Engineer: The target is a CBS domain-containing protein from a Saprospiraceae bacterium: MNIILDRPIKSIMTENLMTVGKDIIMTEVAAIFNDYNFHHIPVLDEDNRPLGMISKSDFHQLQHHFTHLELPDANEQNQKFFGSLLASEIMVDDLVCLTVDDSISDAVDIFLKNKIHSILICKDDECVGIVTPYDIIKSLVEPALMSKQ

The starting design is a 92-residue minibinder: MAFFFDDDLDDDEMKELAQELFREFREKMQHAFESDDPDEARKVMEEFRRDLQELRERAKTPKQKRMVRQALFKMFRVFFLFFEEIQERQAQ

Co-folded model of the target and the binder:
């Protein structure tokens, strides 16, 4: 009995996105992950079309490799190097996208067939939201909490 | 683009190109390690970032895009290990 799976994905998507451009540097991405509790940052072009995504886990894995080398002499240069990397260089760019009018069932099918952690949601080719498996699980338990604000 | 054969690359061809770039990267990074030269290691990494960005622009399928991204992350791991070793040698 999956009446909720027939609902539009916009009914459960997260609309309050923190996004960055393709030329943003990792210093600024680090600030976003340090200051906010996001798990994903969409990378968008100037028309808000999706280009890629940076996951918090990939960022921390990469950051760990750069920052555990913080010896006094040359570590500043390595931190500058990491901080100068562009979002376009490290982002996942083999994205899976859906539209606001696609169903929650479409998202479920994608998550079950792929090893991905989020789906970008678009309206008129612009990124307007993100859906995770957690959003789907939450909608099954508390559908009223998934209404937009 | 005669070097990369302007035709679309299949997955095996993309894999071979990424592996060749990674092999060349490792050889130059080994040279930087043997010379205990952190600036050379950073220079090598900058050269190969540009080469990988060019290859990423050629990646058309999701699998090809993942291959190029994986190559970049492998280069970062090698850069760290070699840079870490250079610093440890200089500290001793």
């Amino acid at each position: 009995m999956n009446i909720i799976l027939d609902r539009p994905i916009k009914s459960i998507m997260t609309e309050n996105l923190m996004t960055v451009g393709k030329d943003i540097i990792m210093t600024e991405v680090a600030a976003i992950f340090n200051d906010y509790n996001f798990h994903h940052i969409p990378v968008l072009d100037e028309d808000n079309r999706p280009l890629g995504m940076i996951s918090k886990s990939d960022f921390h894995q990469l950051q760990h490799h750069f920052t555990h080398l913080e010896l006094p002499d040359a570590n500043e240069q390595n931190q500058k190097f990491f901080g100068s990397l562009l979002a376009s260089e490290i982002m996942v760019d083999d994205l899976v996208c859906l539209t606001v009018d696609d169903s929650i069932s479409d998202a479920v099918d994608i998550f079950l067939k792929n090893k991905i952690h989020s789906i970008l949601i678009c309206k008129d080719d612009e990124c307007v939201g993100i859906v995770t498996p957690y959003d789907i699980i939450k909608s099954l338990v508390e559908p009223a909490l998934m209404s937009k604000q | 683009m005669a070097f990369f054969f302007d035709d679309d690359l299949d997955d095996d061809e993309m894999k071979e190109l990424a592996q060749e770039l990674f092999r060349e990267f490792r050889e130059k990074m080994q040279h930087a390690f043997e010379s205990d030269d952190p600036d050379e290691a950073r220079k090598v990494m900058e050269e190969f970032r540009r080469d990988l960005q060019e290859l990423r622009e050629r990646a058309k399928t999701p699998k090809q895009k993942r291959m190029v991204r994986q190559a970049l992350f492998k280069m970062f791991r090698v850069f760290f290990l070699f840079f870490e070793e250079i610093q440890e040698r200089q500290a001793q």

Where do they meet?

Analyst: The structures are computed, and every verdict on binding is a prediction drawn from them, not a measurement. The target offers a hydrophobic patch of L62, F66, F81 and L85, bordered by polar Q77 and N78 and acidic E89, D93 and D94. The binder's helix 2 runs along target Q77, F81 and E89. Its helix 3 lays phenylalanines on the patch and points basic side chains toward the aspartates.

Engineer: Suppose the first trial swaps in K65->R on binder helix 3. Would that be an upgrade for binding?

Analyst: Yes, a predicted upgrade. Lysine touches target D93 and D94 and hydrogen-bonds to the D93 backbone. Arginine instead forms a salt bridge with D93, which its broad guanidinium group probably favors. Binder R49 and Q53 also gain hydrogen bonds to the target. This becomes the running best.

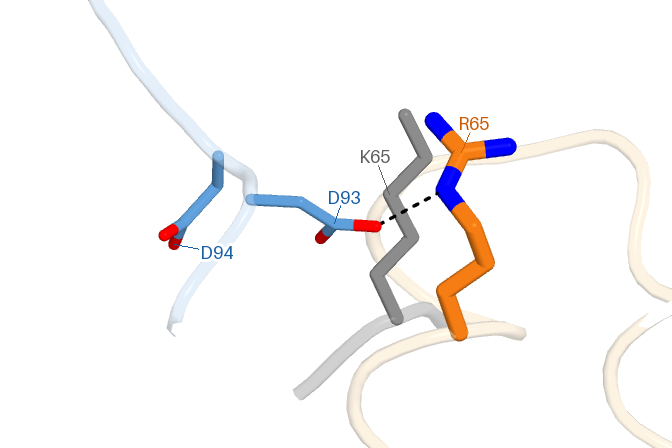
K65->R beside target D93 and D94, with the old side chain gray, the new one orange and target residues blue. Here and below, any dashes link polar atoms that lie close in one sampled model; a bond that most other predictions lack is treated as absent in the text.

Engineer: Does a variant with R42->F on helix 2 and Q90->R near the binder's C terminus hold the target more tightly?

Analyst: Seemingly yes, in the model. F42 gives up arginine's hydrogen bond to target N78 but lies against A74, Q77 and N78. Where glutamine only grazed target L71, R90 rests on it and pairs with D73. Either the ring or the new charge pair could be responsible, and both carry forward.

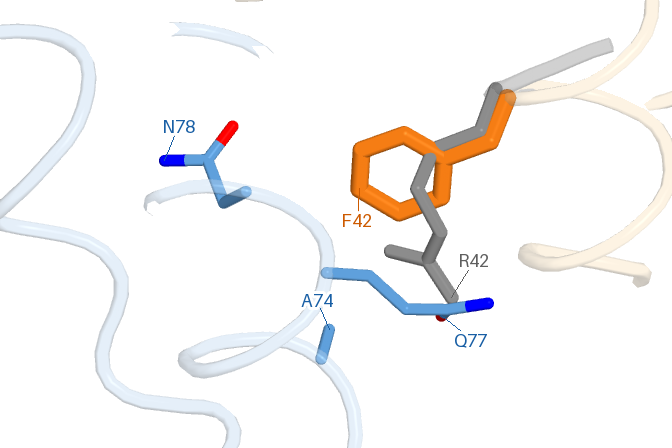
R42->F with target A74, Q77 and N78.

Engineer: Would R49->K, on helix 2, tighten or loosen the grip?

Analyst: Loosen it greatly, by prediction. Lysine keeps the salt bridge to target E89, but loses contact with F81 and the hydrogen bond to the S84 side chain. Charge alone is apparently insufficient here, and arginine's flat end may suit the surface better. R49 stays.

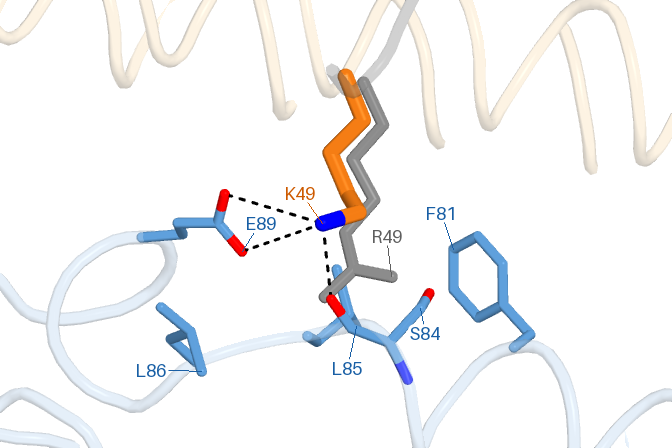
R49->K with target F81, S84, L85 and E89.

Engineer: Suppose F42->L and R49->H were present. Would this be a poorer binder?

Analyst: Yes, it is predicted to be far poorer. Leucine touches only target Q77, letting go of A74 and N78. Histidine still lies on target F81, L85 and E89, but loses the S84 hydrogen bonds and trades the E89 salt bridge for a hydrogen bond. The blame can't be divided, and neither is kept.

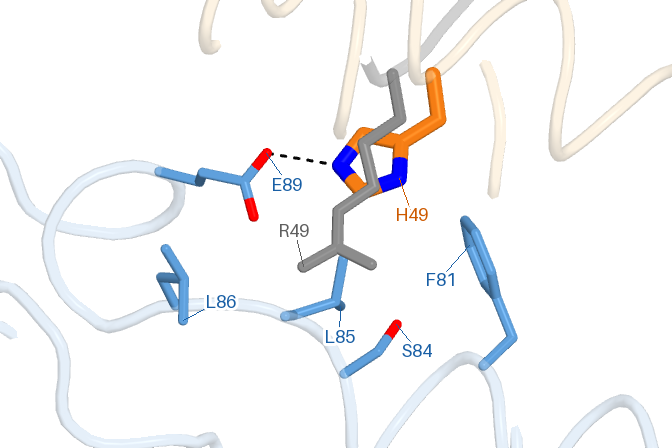
R49->H with target F81, S84, L85 and E89.

Engineer: Would swapping in F83->L and Q87->A, late in helix 3, be an upgrade?

Analyst: Yes, the prediction improves. L83 keeps target L69 and L71 while losing A74, and A87 settles on L71, which glutamine only brushed. Smaller nonpolar side chains may fit this leucine-bearing loop more comfortably. Both join the running best.

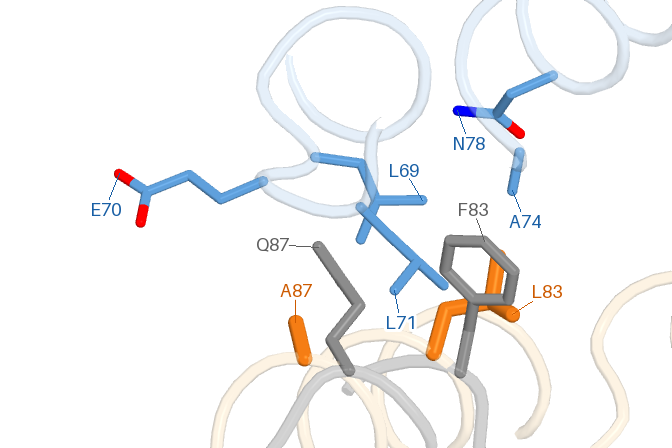
F83->L and Q87->A with target L69, E70, L71 and A74.

Engineer: Does the variant with D39->Q, R49->W and R65->N hold on more tightly?

Analyst: Seemingly not; its predicted grip is far looser, and it finds no reliable placement on the target. The mutations remove the side chains that hydrogen-bond to target Q77 and form salt bridges with E89 and D93. That may be too much to lose together, but the new contacts can't be read. All are dropped.

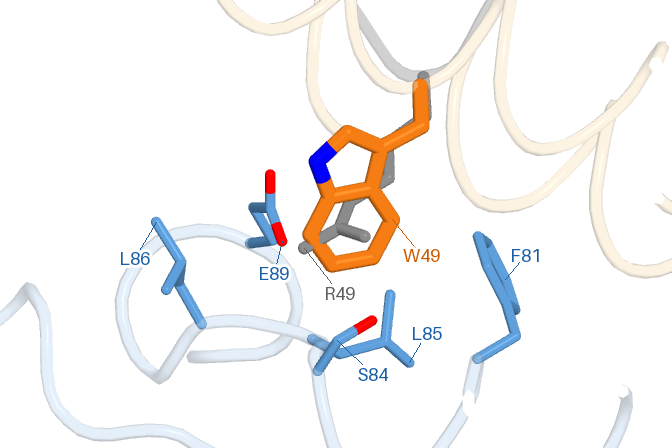
R49->W with target F81, S84, L85 and E89.

Engineer: Would Q53->L with R56->L, both on helix 2, tighten or loosen the grip?

Analyst: Loosen it sharply, the model suggests, and again the docking is uncertain. In the running best, Q53 hydrogen-bonds to target E89, while R56 bonds to the S88 backbone and pairs with D93. Leucine side chains can do none of this, so they probably suit this polar edge poorly. Neither is kept.

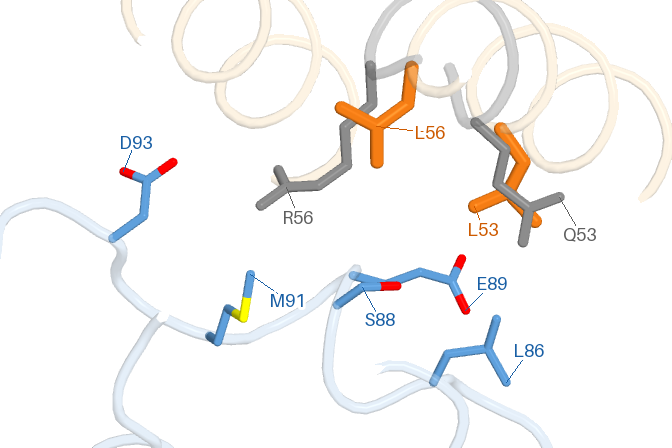
Q53->L and R56->L with target S88, E89 and D93.

Engineer: Suppose P38->V were present on helix 2. Would binding be poorer?

Analyst: No, it is expected to be better. Proline merely skims target L71, D73 and A74, whereas valine sits against A74. A snugger nonpolar contact is a plausible reason, and V38 carries forward.

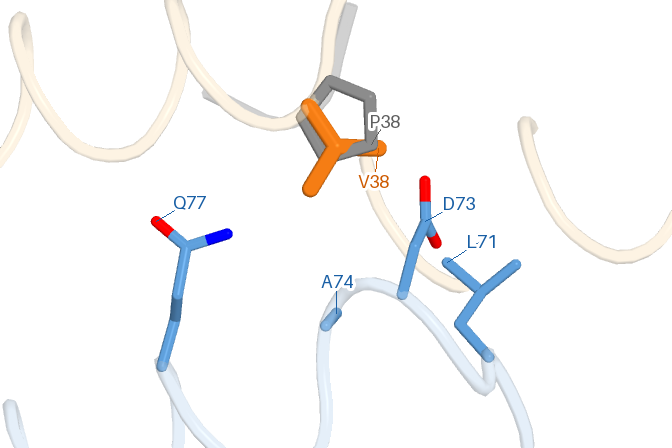
P38->V with target L71, D73, A74 and Q77.

Engineer: Suppose the next trial combines R49->H with A91->R at the binder's C-terminal end. An upgrade?

Analyst: No, a predicted downgrade. R91 forms a salt bridge with target E70, where alanine had no lasting contact. But H49 again forfeits the S84 hydrogen bonds and E89 salt bridge, and binder R65 loses its pairing with target D93. The peripheral gain apparently doesn't cover those losses, so the running best stands.

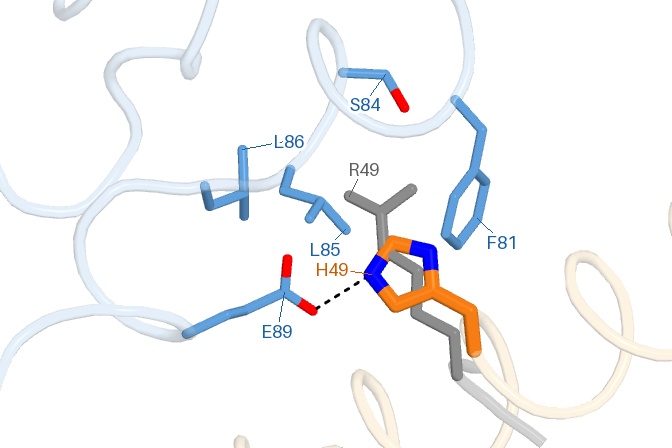
R49->H with target F81, S84, L85 and E89.

Engineer: Does the F42->S, F76->W and F79->A variant hold the target more tightly?

Analyst: Seemingly not; the modelled grip is much weaker. S42 retains only a glancing contact with target F81, and A79 no longer reaches F66. W76, in the middle of helix 3, gains target F82 but also loses F66. Stripping aromatic cover from the site is a likely cause, though no single mutation is isolated. None is kept.

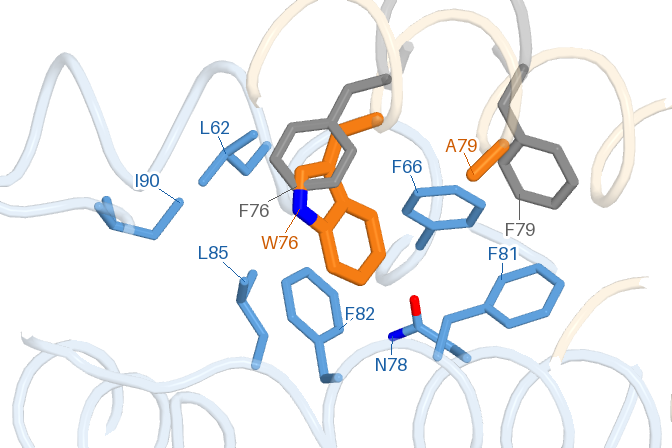
F76->W and F79->A with target L62, F66, F81, F82 and L85.

Engineer: Would M45->W alone, on helix 2, tighten or loosen the grip?

Analyst: Loosen it a great deal, by prediction. Both side chains touch target F81, but with tryptophan, binder D39 loses target Q77 and binder F42 loses A74 and N78. The rigid indole may prop that end of the helix away where flexible methionine fits. M45 stays.

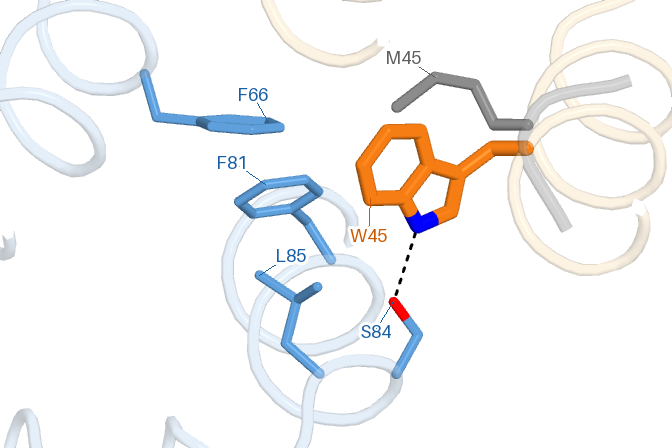
M45->W with target F66, F81, S84 and L85.

Engineer: Suppose Q53->R were present. Would the binder be poorer?

Analyst: No, it is computed to be about as good as before. A salt bridge to target E89 replaces glutamine's hydrogen bond and packing against the same residue, apparently an even trade. The running best is unchanged.

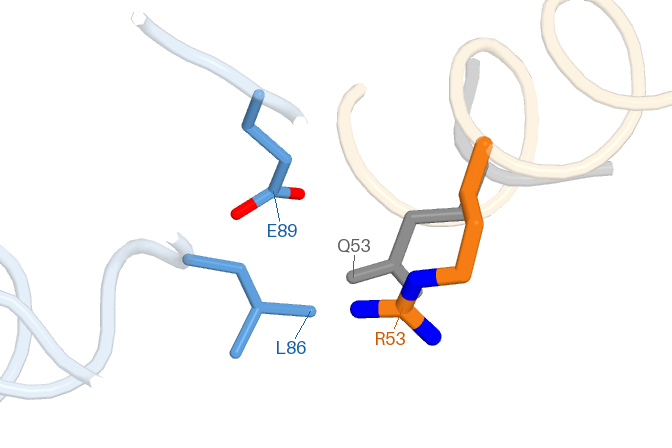
Q53->R with target L86 and E89.

Engineer: Would M45->W and Q53->R together be an upgrade?

Analyst: No, a large predicted downgrade. R53 pairs with target E89 and W45 touches F81, but binder E46 and R49 come off F81, and binder D39 loses Q77. Given how each mutation fares alone, tryptophan is the probable culprit. The pair is discarded.

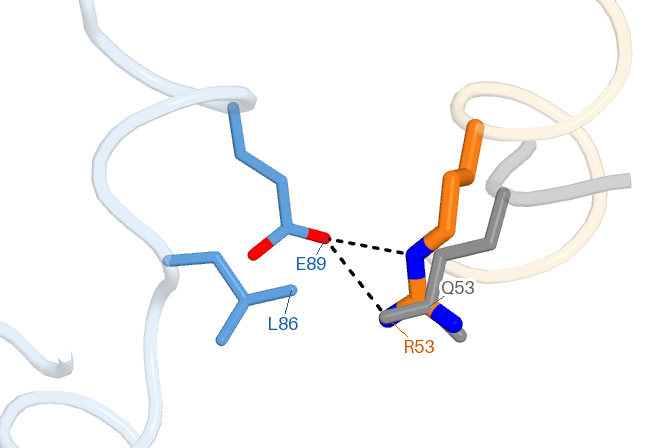
Q53->R with target L86 and E89.

Engineer: Does the variant with R49->H, Q53->R and F79->Y hold on more tightly?

Analyst: Seemingly yes, the predicted grip tightens. H49 keeps its place on target F81 and L85 and hydrogen-bonds to E89. R53 takes over the E89 salt bridge and the bond to the S84 backbone, both formerly made by R49, and also touches L86. Y79 keeps target F66, and its added hydroxyl allows a hydrogen bond to N78.

Engineer: Why would histidine work now?

Analyst: Possibly because R53 supplies what histidine lacks, which Q53 did not in the earlier trials. Y79 is never tried alone, though, and could account for the gain. All three enter the running best.

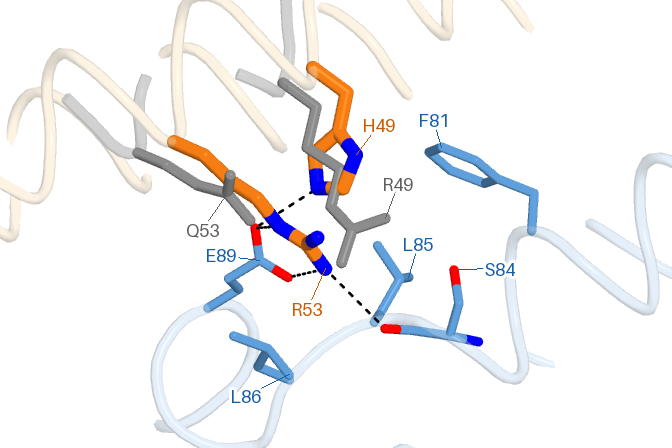
R49->H and Q53->R with target F81, S84, L85, L86 and E89.

Engineer: Would M45->W with P62->H, on helix 3, tighten or loosen the grip?

Analyst: Loosen it, in the prediction. H62 hydrogen-bonds to target D93 and touches D94, where proline only skirted D93. W45 stays on target F81, but the binder shifts, with V38 leaving target D73 and A74 and F42 leaving Q77. That again suggests crowding by tryptophan. Neither is kept.

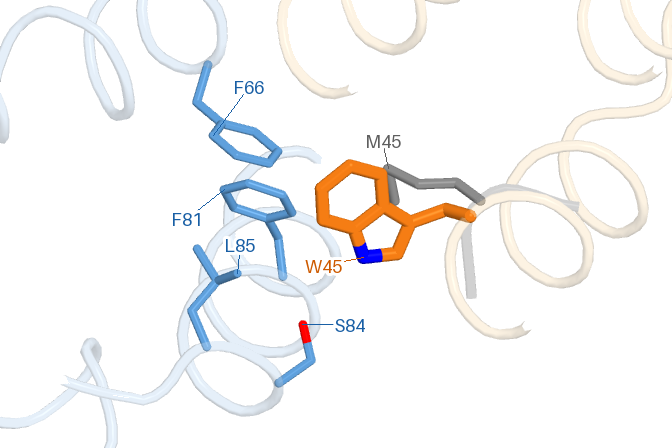
M45->W with target F66, F81, S84 and L85.

Engineer: Suppose M45->W came with R77->E on binder helix 3. Would binding be poorer?

Analyst: Yes, predicted binding is far poorer. Binder position 77 makes no persistent target contact with either charge. W45 still touches target F81, and the binder again moves, losing the same V38 and F42 contacts. Tryptophan is the likelier cause, though the charge reversal may contribute. The running best holds.

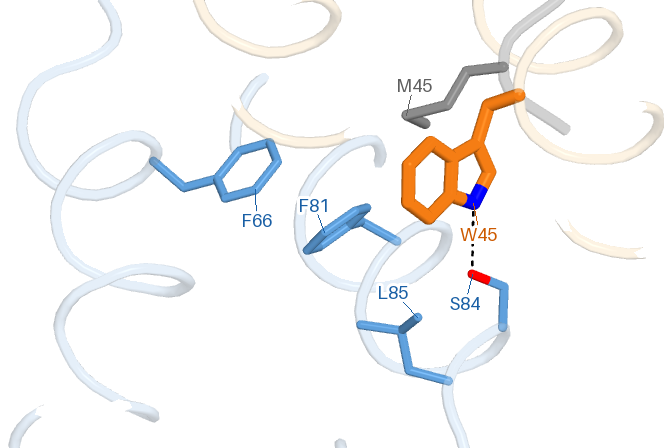
M45->W with target F66, F81, S84 and L85.

Engineer: Suppose a trial swaps in D51->F on helix 2, with F76->A and I86->E on helix 3. An upgrade?

Analyst: No, a modelled downgrade. Binder position 51 stays clear of the target, and position 86 only brushes target L71 either way. F76 spans target L62, F66, F81, L85 and I90, while alanine reaches only F81. That hollow in the hydrophobic core probably explains the loss, and none of these is kept.

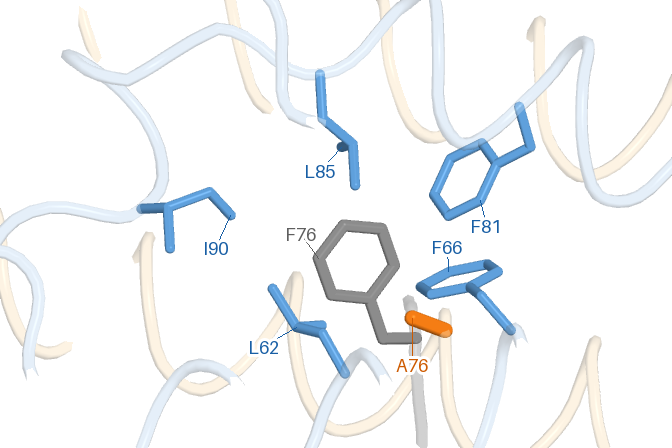
F76->A with target L62, F66, F81, L85 and I90.

Engineer: Which design comes out best overall?

Analyst: The one carrying P38->V, R42->F, R49->H, Q53->R, K65->R, F79->Y, F83->L, Q87->A and Q90->R. It is predicted to bind far better than the start, with a confidently modelled interface. Its sequence is: MAFFFDDDLDDDEMKELAQELFREFREKMQHAFESDDVDEAFKVMEEFHRDLRELRERAKTPKQRRMVRQALFKMFRVYFLFLEEIAERRAQ

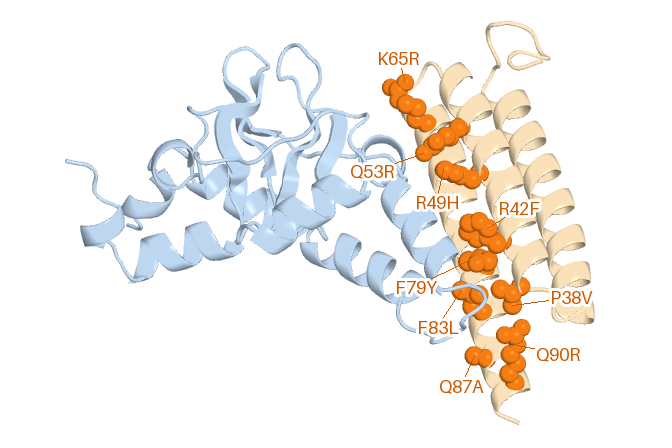
The whole final complex, with the target pale blue, the binder pale orange and side chains that differ from the start as orange spheres.

Engineer: So what does this target want from a binder?

Analyst: The predictions favor an aromatic core, with binder F76, Y79 and F80 covering the patch around target L62 and F66, and Y79 also bonding to N78. Over target F81, they favor a ring at binder 42, flexible methionine at 45 and a flat, polar side chain at 49, either arginine or histidine accompanied by R53 and Y79.

Around that core, they favor binder arginines at 53, 66 and 90 facing target E89, D93 and D73, with R56 and R69 bonding to the target backbone. R65 helps early, though its salt bridge is absent from the final model. Modest nonpolar side chains at binder 38, 83 and 87 suit the target loop from L69 to A74.

The predictions argue against tryptophan at binder 45 and lysine at 49. From combined mutations, and so less surely, they also argue against leucines at 53 and 56 and against shrinking the rings at 42, 76 and 79.